Shaping a minibinder against a fish S100-type calcium-binding protein

The chemical problem here is to cover a largely helical surface that mixes aliphatic and aromatic side chains with polar ones, which give up hydrogen bonds to water when buried. The target is an S100/CaBP-9k-type calcium-binding protein from teleost fish, and the design is a 90-residue minibinder.

Target sequence: MAEQCSDLEKAIQSLVTNFHSAAGNNSPTLKRDEFKGLLSSQLPNLTKTSASEAGMGEILQQMGVKDGEDISFQHFWNLIQSLATNQHGLLSHEKVSKCAKCVLL

Starting binder: SNMSDAEMDKELAEMIESSERKLENEIENASGLSEKELIEFVEFVTELLAAFMKAGFKPYGVPPRIQRKMRRRARRMKRRMMRRVKRKFN

Predicted complex (target, then binder):
């Protein structure tokens, strides 16, 4: 229990560090291309649909990113929360492994 | 760049409020989930949010006072969401 929470914290720390690193010149926001690169490197299972422009557009819309708007840290959290919701439904429906790390798969 | 304590507090509050609104919607629209499963989901999301906030503001240096406030706000959100889950099943 505690060790699984610690592992989750480390995974989240890595994700957030990579978000900030993807933003050039310590920008608080990412450009669309920078965000696409972040997803490809850190969330590869998600990027199967984001490889198309339509898939990226759907992800940005779910995050609350408006046309022409850069991706903020709050937008990124909205994506993570959505993935947690989807992963939970997948685990309950398909009886896949239930663990604290499944949101990152 | 430095973020003031007030700005950090505002940003954390906004993240928690946004997460709370989204979680309320997920609880209301949940189908096929037991009360226990939904409780576990709420616990997971609130722990994830706490880890995400901690990591996201770490580069700015989070004062212990703000860190304690952040934990208190996350626990309060969790309690509110747990009450909403129980109302759904009562």
């Amino acid at each position: 229990m505690a060790e699984q929470c610690s592992d989750l914290e480390k995974a989240i720390q890595s994700l957030v560090t990579n978000f900030h690193s993807a933003a050039g010149n310590n920008s608080p926001t990412l450009k669309r291309d920078e965000f696409k690169g972040l997803l490809s490197s850190q969330l590869p299972n998600l990027t199967k649909t984001s490889a198309s422009e339509a898939g990226m557009g759907e992800i940005l819309q779910q995050m609350g990113v408006k046309d022409g708007e850069d991706i903020s840290f709050q937008h990124f959290w909205n994506l993570i929360q959505s993935l947690a919701t989807n992963q939970h439904g997948l685990l309950s429906h398909e009886k896949v492994s239930k663990c604290a790390k499944c949101v990152l798969l | 760049s430095n973020m003031s304590d007030a700005e950090m507090d505002k940003e954390l509050a906004e993240m928690i409020e946004s997460s709370e609104r989204k979680l309320e919607n997920e609880i209301e629209n949940a189908s096929g989930l037991s009360e226990k499963e939904l409780i576990e989901f709420v616990e997971f999301v609130t722990e994830l949010l706490a880890a995400f906030m901690k990591a996201g503001f770490k580069p700015y240096g989070v004062p212990p006072r703000i860190q304690r406030k952040m934990r208190r706000r996350a626990r309060r959100m969790k309690r509110r969401m747990m009450r909403r889950v129980k109302r759904k099943f009562n």

All structures and binding effects here are computed, not measured, and may be mistaken. Each mutant is built on the running best and compared with it. Mutations are always in the binder.

The first mutant changes Tyr60 to Phe in helix 2, where the tyrosine has no consistent target contact. This mutation is predicted to improve binding and is kept. Phe60 lies against target His20 and Pro28, so losing the hydroxyl probably lets the ring settle there.

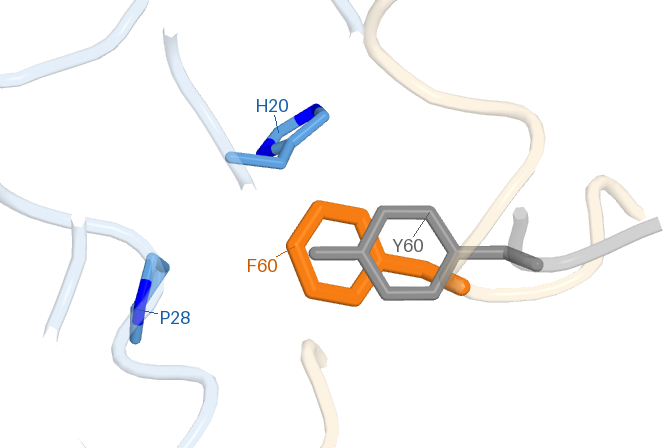
Tyr60 to Phe beside target His20 and Pro28, with the old side chain gray, the new one orange and target residues blue. In every panel, a dashed line is a polar contact in that particular model; a bond that most other predictions lack is treated as absent in the text.

Next come Leu49 to Trp, Phe52 to Tyr and Phe60 to Asn. Leu49 touches target Trp77, Phe60 has the contacts just described, and Phe52 nestles among target Ile12, Val16, Phe73, Phe76, Trp77 and Ile80. The predicted effect on affinity is strongly detrimental. No reliable complex emerges. Extra bulk and a hydroxyl may suit this greasy pocket poorly, though no single mutation can be blamed.

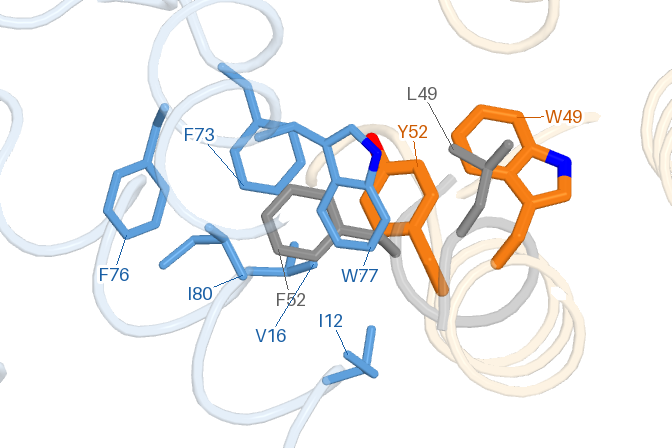
Phe52 to Tyr and Leu49 to Trp, with target Ile12, Phe73, Phe76 and Trp77.

Leu23 to Gln is paired with Glu37 to Phe. Leu23 grazes target Gln81, while Glu37 has no regular partner. Relative to the running best, the pair weakens the modelled association. The binder's placement becomes uncertain, which those sparse contacts do not explain.

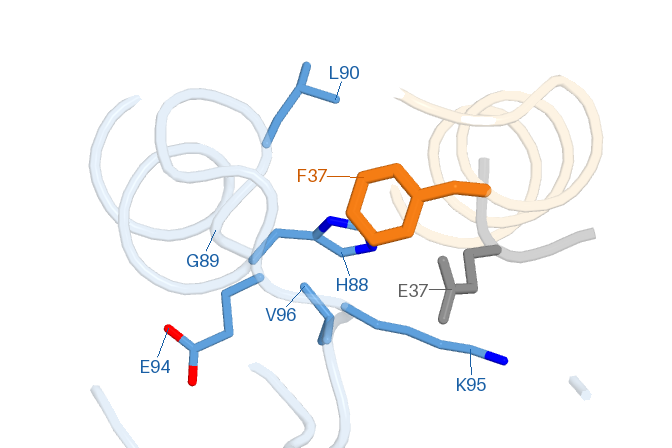
Glu37 to Phe near target His88, Leu90 and Lys95.

Another mutant combines Glu37 to Lys, Leu48 to Val and Ala55 to Pro. Leu48 meets target Ile12 and Trp77, and Ala55 meets target Gln13 and Val16. Together they are predicted to impair binding severely. There is no dependable pose, perhaps because valine shortens a hydrophobic contact and proline disrupts helix 2.

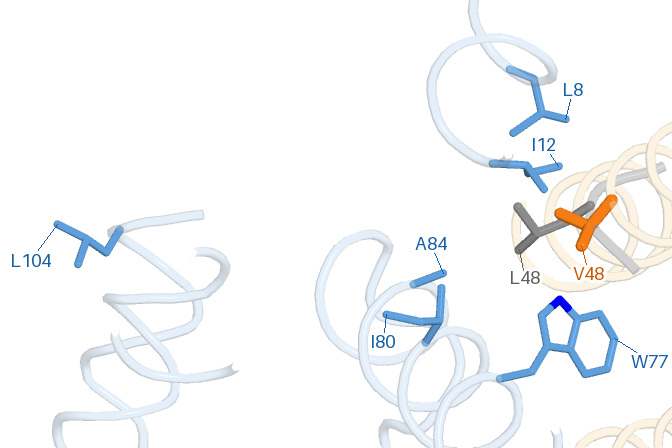
Leu48 to Val among target Leu8, Ile12, Trp77 and Ile80.

In helix 1, Glu26 to Tyr replaces a residue that hydrogen-bonds to target Thr85. The expected effect on affinity is beneficial, and the mutation stays. Tyr26 rests against target Thr85 and His88 and hydrogen-bonds to the histidine. A ring with a polar tip seems to suit this partly polar patch.

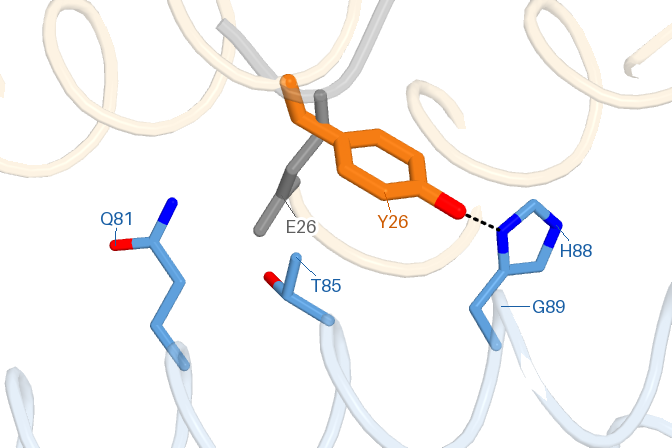
Glu26 to Tyr beside target Thr85 and His88.

Lys22 to Leu comes with Ser31 to Asp. Lys22 touches target Asn78 and Gln81 and hydrogen-bonds to the target's Ser82 and Asn78 backbone; Ser31, in a loop, brushes target His93. The predicted association is weaker than for the running best. Leu22 retains only target Gln81, and Asp31 has no lasting contact. The lost hydrogen bonds may go uncompensated in this combination.

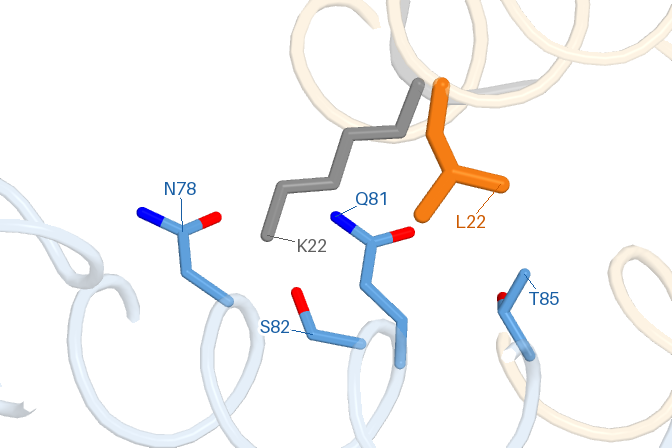
Lys22 to Leu with target Asn78, Gln81 and Ser82.

Leu49 to Ala and Phe52 to Tyr revisit target Trp77 and the adjoining pocket. In this binder, they greatly impair predicted binding. No convincing complex forms. Tyr52 is shared with the earlier pocket mutant, casting suspicion on a buried hydroxyl, but both also lose Leu49.

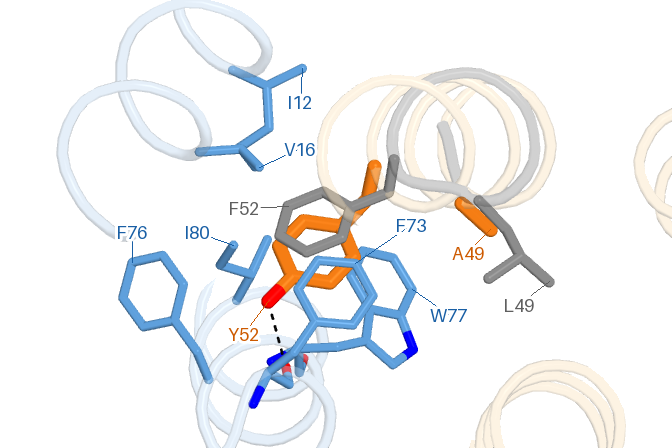
Phe52 to Tyr and Leu49 to Ala, with target Val16, Phe73, Phe76 and Trp77.

Met3 to Leu and Pro59 to Leu alter two residues without stable target contacts. The computed effect on affinity is beneficial, and both carry forward. Leu3 remains unengaged, while Leu59 reaches target Val16 and His20, and binder Lys54 gains a salt bridge to target Glu9. Replacing proline plausibly adds hydrophobic coverage and regularizes the helix, although it is not tested alone.

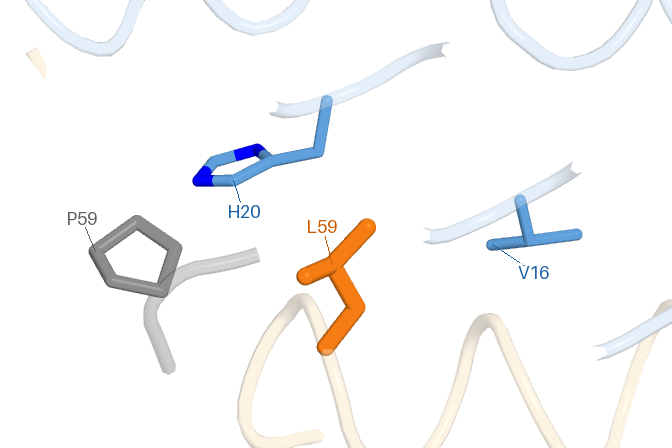
Pro59 to Leu near target Val16 and His20, with the old binder laid onto the new pose.

Tyr26 to Phe removes the hydroxyl from a residue that touches target Thr85 and hydrogen-bonds to target His88. Against the running best, this weakens the predicted association. Phe26 keeps the threonine contact but loses the hydrogen bond, suggesting that the polar tip matters here.

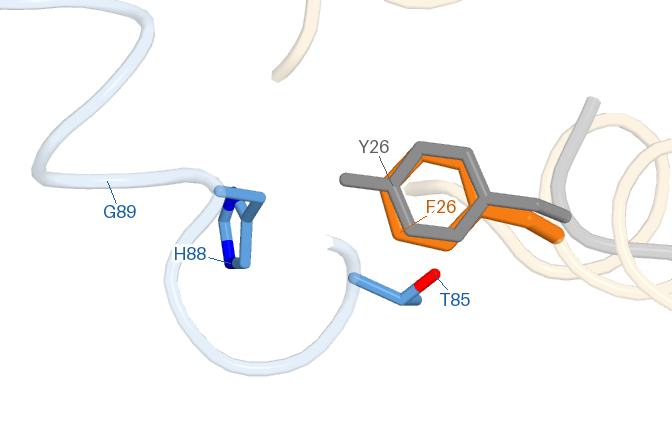
Tyr26 to Phe beside target Thr85 and His88.

Ser19 to Met, Lys22 to Gln and Leu33 to Ser arrive together. Ser19 hydrogen-bonds to target Trp77 and Gln81, Lys22 bonds to target Asn78 and Ser82, and Leu33 skims target His88. They are predicted to impair binding sharply. The pose is unresolved; disruption of helix 1's hydrogen bonds is one possible cause.

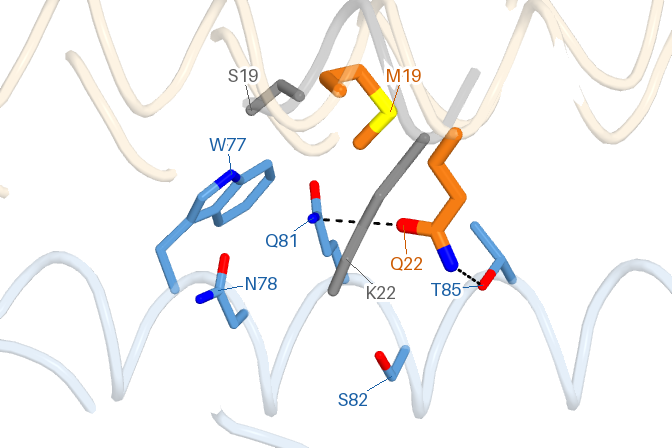
Lys22 to Gln and Ser19 to Met, with target Trp77, Asn78, Gln81 and Ser82.

Ser19 to Pro, Leu48 to Arg and Leu59 to Tyr change that same serine and two leucines. Leu48 now touches target Leu8, Ile12, Trp77 and Ile80, and Leu59 covers target Val16 and His20. The expected effect on affinity is heavily detrimental. The binder cannot be placed reliably. Both a proline within a helix and a charge among hydrophobic residues are likely liabilities.

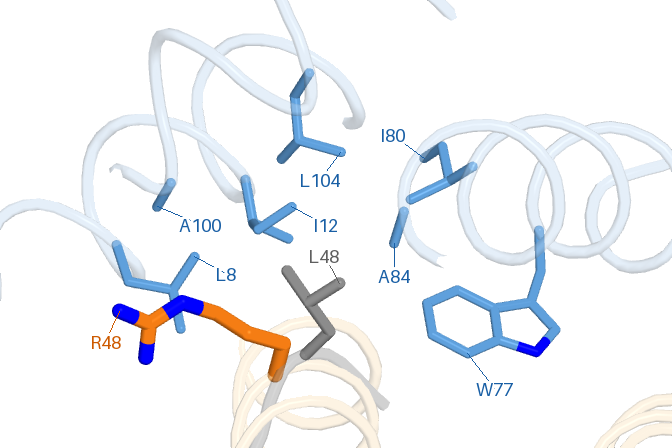
Leu48 to Arg, laid onto the earlier pose, among target Leu8, Ile12, Trp77 and Ile80.

Glu14 to Lys and Gly56 to Phe accompany another try of Lys22 to Leu. Glu14 grazes target Gln74, Gly56 grazes target Val16 and Phe73, and Lys22 still bonds to target Asn78 and Ser82. The trio strengthens the modelled association and becomes the running best. Lys14 meets target Gln74, Leu22 covers target Gln81 and Thr85, and Phe56 leans on target Phe73. Since Leu22 also appeared in a losing mutant, the added packing may be offsetting the lost hydrogen bonds.

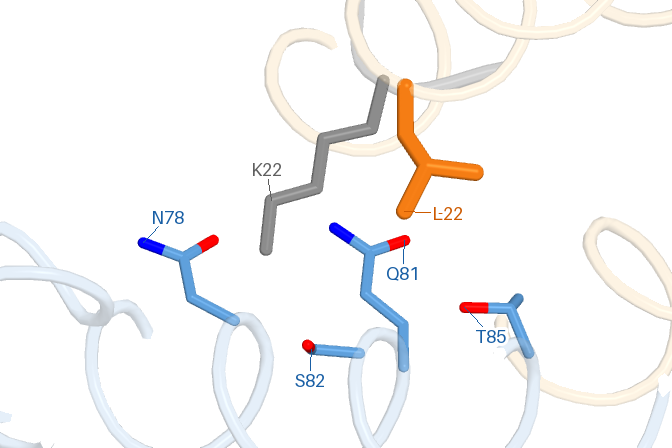
Lys22 to Leu with target Asn78, Gln81, Ser82 and Thr85.

Glu40 to Phe and Phe52 to Glu change a residue that just reaches target Lys98 and the occupant of the hydrophobic pocket. Introduced together, they drastically impair predicted binding. No trustworthy pose remains, most likely because burying a carboxylate among nonpolar side chains is costly.

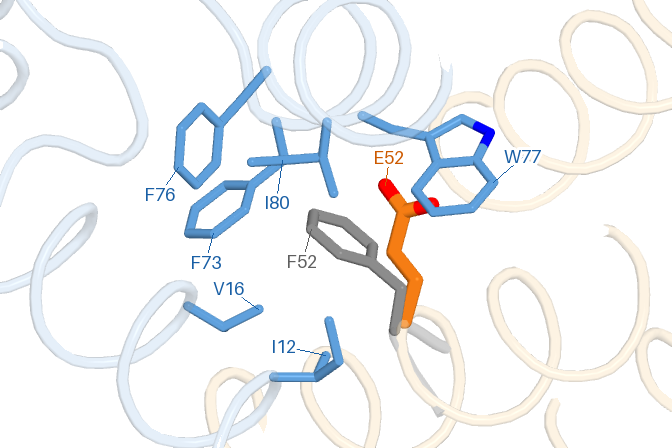
Phe52 to Glu, laid onto the earlier pose, among target Ile12, Val16, Phe73 and Trp77.

Leu22 to Tyr joins Ala51 to Val and Phe57 to Tyr. Leu22 touches target Gln81 and Thr85, Ala51 touches target Glu9 and Ile12, and Phe57 has no persistent partner. The predicted effect on affinity is beneficial, so all three stay. Tyr22 preserves the packing and adds a hydrogen bond to target Thr85, Val51 keeps alanine's partners, and Tyr57 stays unengaged. The new bond and valine's extra bulk could both contribute.

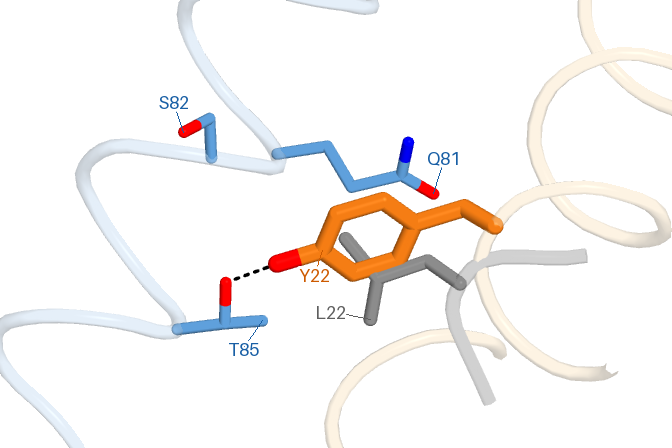
Leu22 to Tyr beside target Gln81, Ser82 and Thr85.

Leu3 to Val, Tyr22 to Asn and Leu59 to Asp follow. Leu3 by now touches target Pro28, Tyr22 holds target Gln81 and Thr85, and Leu59 covers target Val16, His20 and Phe73. Compared with the running best, the computed association weakens. Val3 keeps its contact, Asn22 hydrogen-bonds to target Gln81 and Thr85, and Asp59 bonds to target Thr17 and His20. Those bonds may not repay the cost of desolvation and lost packing, and binder Glu11 also loses its hold on target Ser72 and Phe73.

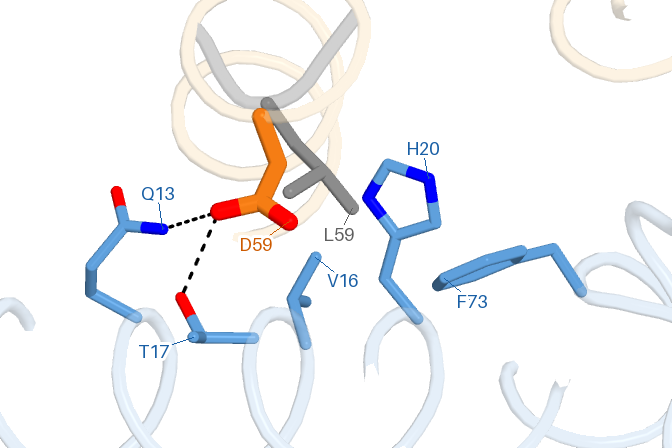
Leu59 to Asp with target Val16, Thr17, His20 and Phe73.

Ser19 to Gln comes with Ile39 to Met and Val51 to Leu. Ser19 bonds to target Trp77 and Gln81, Ile39 has no regular contact, and Val51 touches target Glu9 and Ile12. They have essentially no effect on predicted binding and are not kept. Gln19 bonds only to target Gln81, Met39 stays unengaged, and Leu51 adds target Leu8, so gains and losses may cancel.

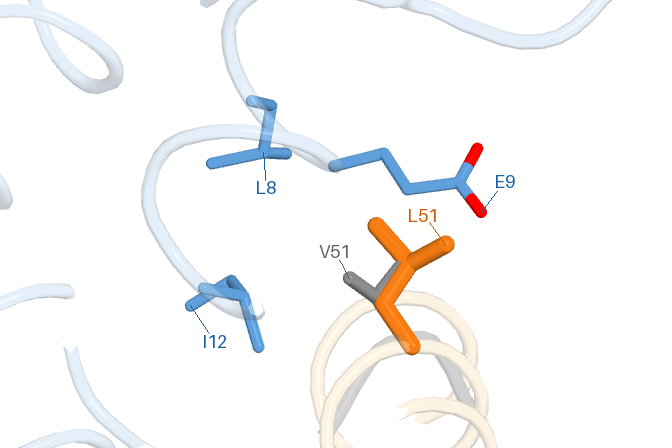
Val51 to Leu beside target Leu8, Glu9 and Ile12.

The best design overall carries Met3 to Leu, Glu14 to Lys, Lys22 to Tyr, Glu26 to Tyr, Ala51 to Val, Gly56 to Phe, Phe57 to Tyr, Pro59 to Leu and Tyr60 to Phe. It is predicted to bind far better than the start.

Its sequence: SNLSDAEMDKELAKMIESSERYLENYIENASGLSEKELIEFVEFVTELLAVFMKAFYKLFGVPPRIQRKMRRRARRMKRRMMRRVKRKFN

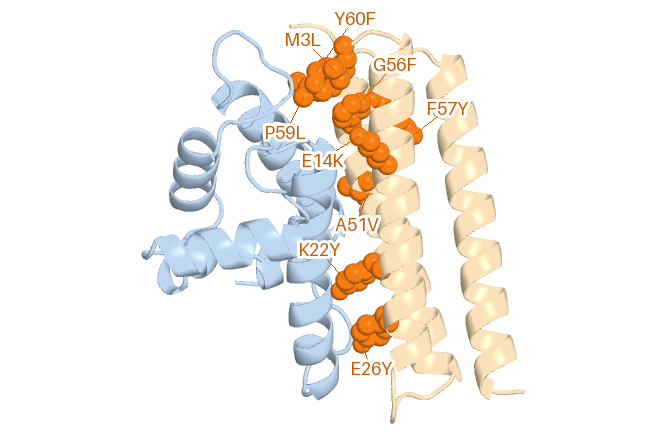
The final complex, with the target pale blue, the binder pale orange and side chains that differ from the start as orange spheres.

For this target, the predictions favor a hydrophobic core of binder Leu48, Leu49 and Phe52 against the patch around target Ile12 and Trp77. They favor extending it with binder Phe56, Leu59 and Phe60 toward target Val16, His20 and Phe73, while binder position 51 accepts several aliphatic sizes.

Along helix 1, they favor hydrogen-bonding side chains: Ser19 facing target Trp77 and Gln81, and Tyr22 facing target Thr85. At binder position 26, tyrosine is preferred over glutamate and phenylalanine, although its bond to target His88 is not evident in the final complex. They disfavor polar or charged groups in the core, prolines within the contacting helices, and trading packing for hydrogen bonds, with the caution that these three lessons come from combined mutations.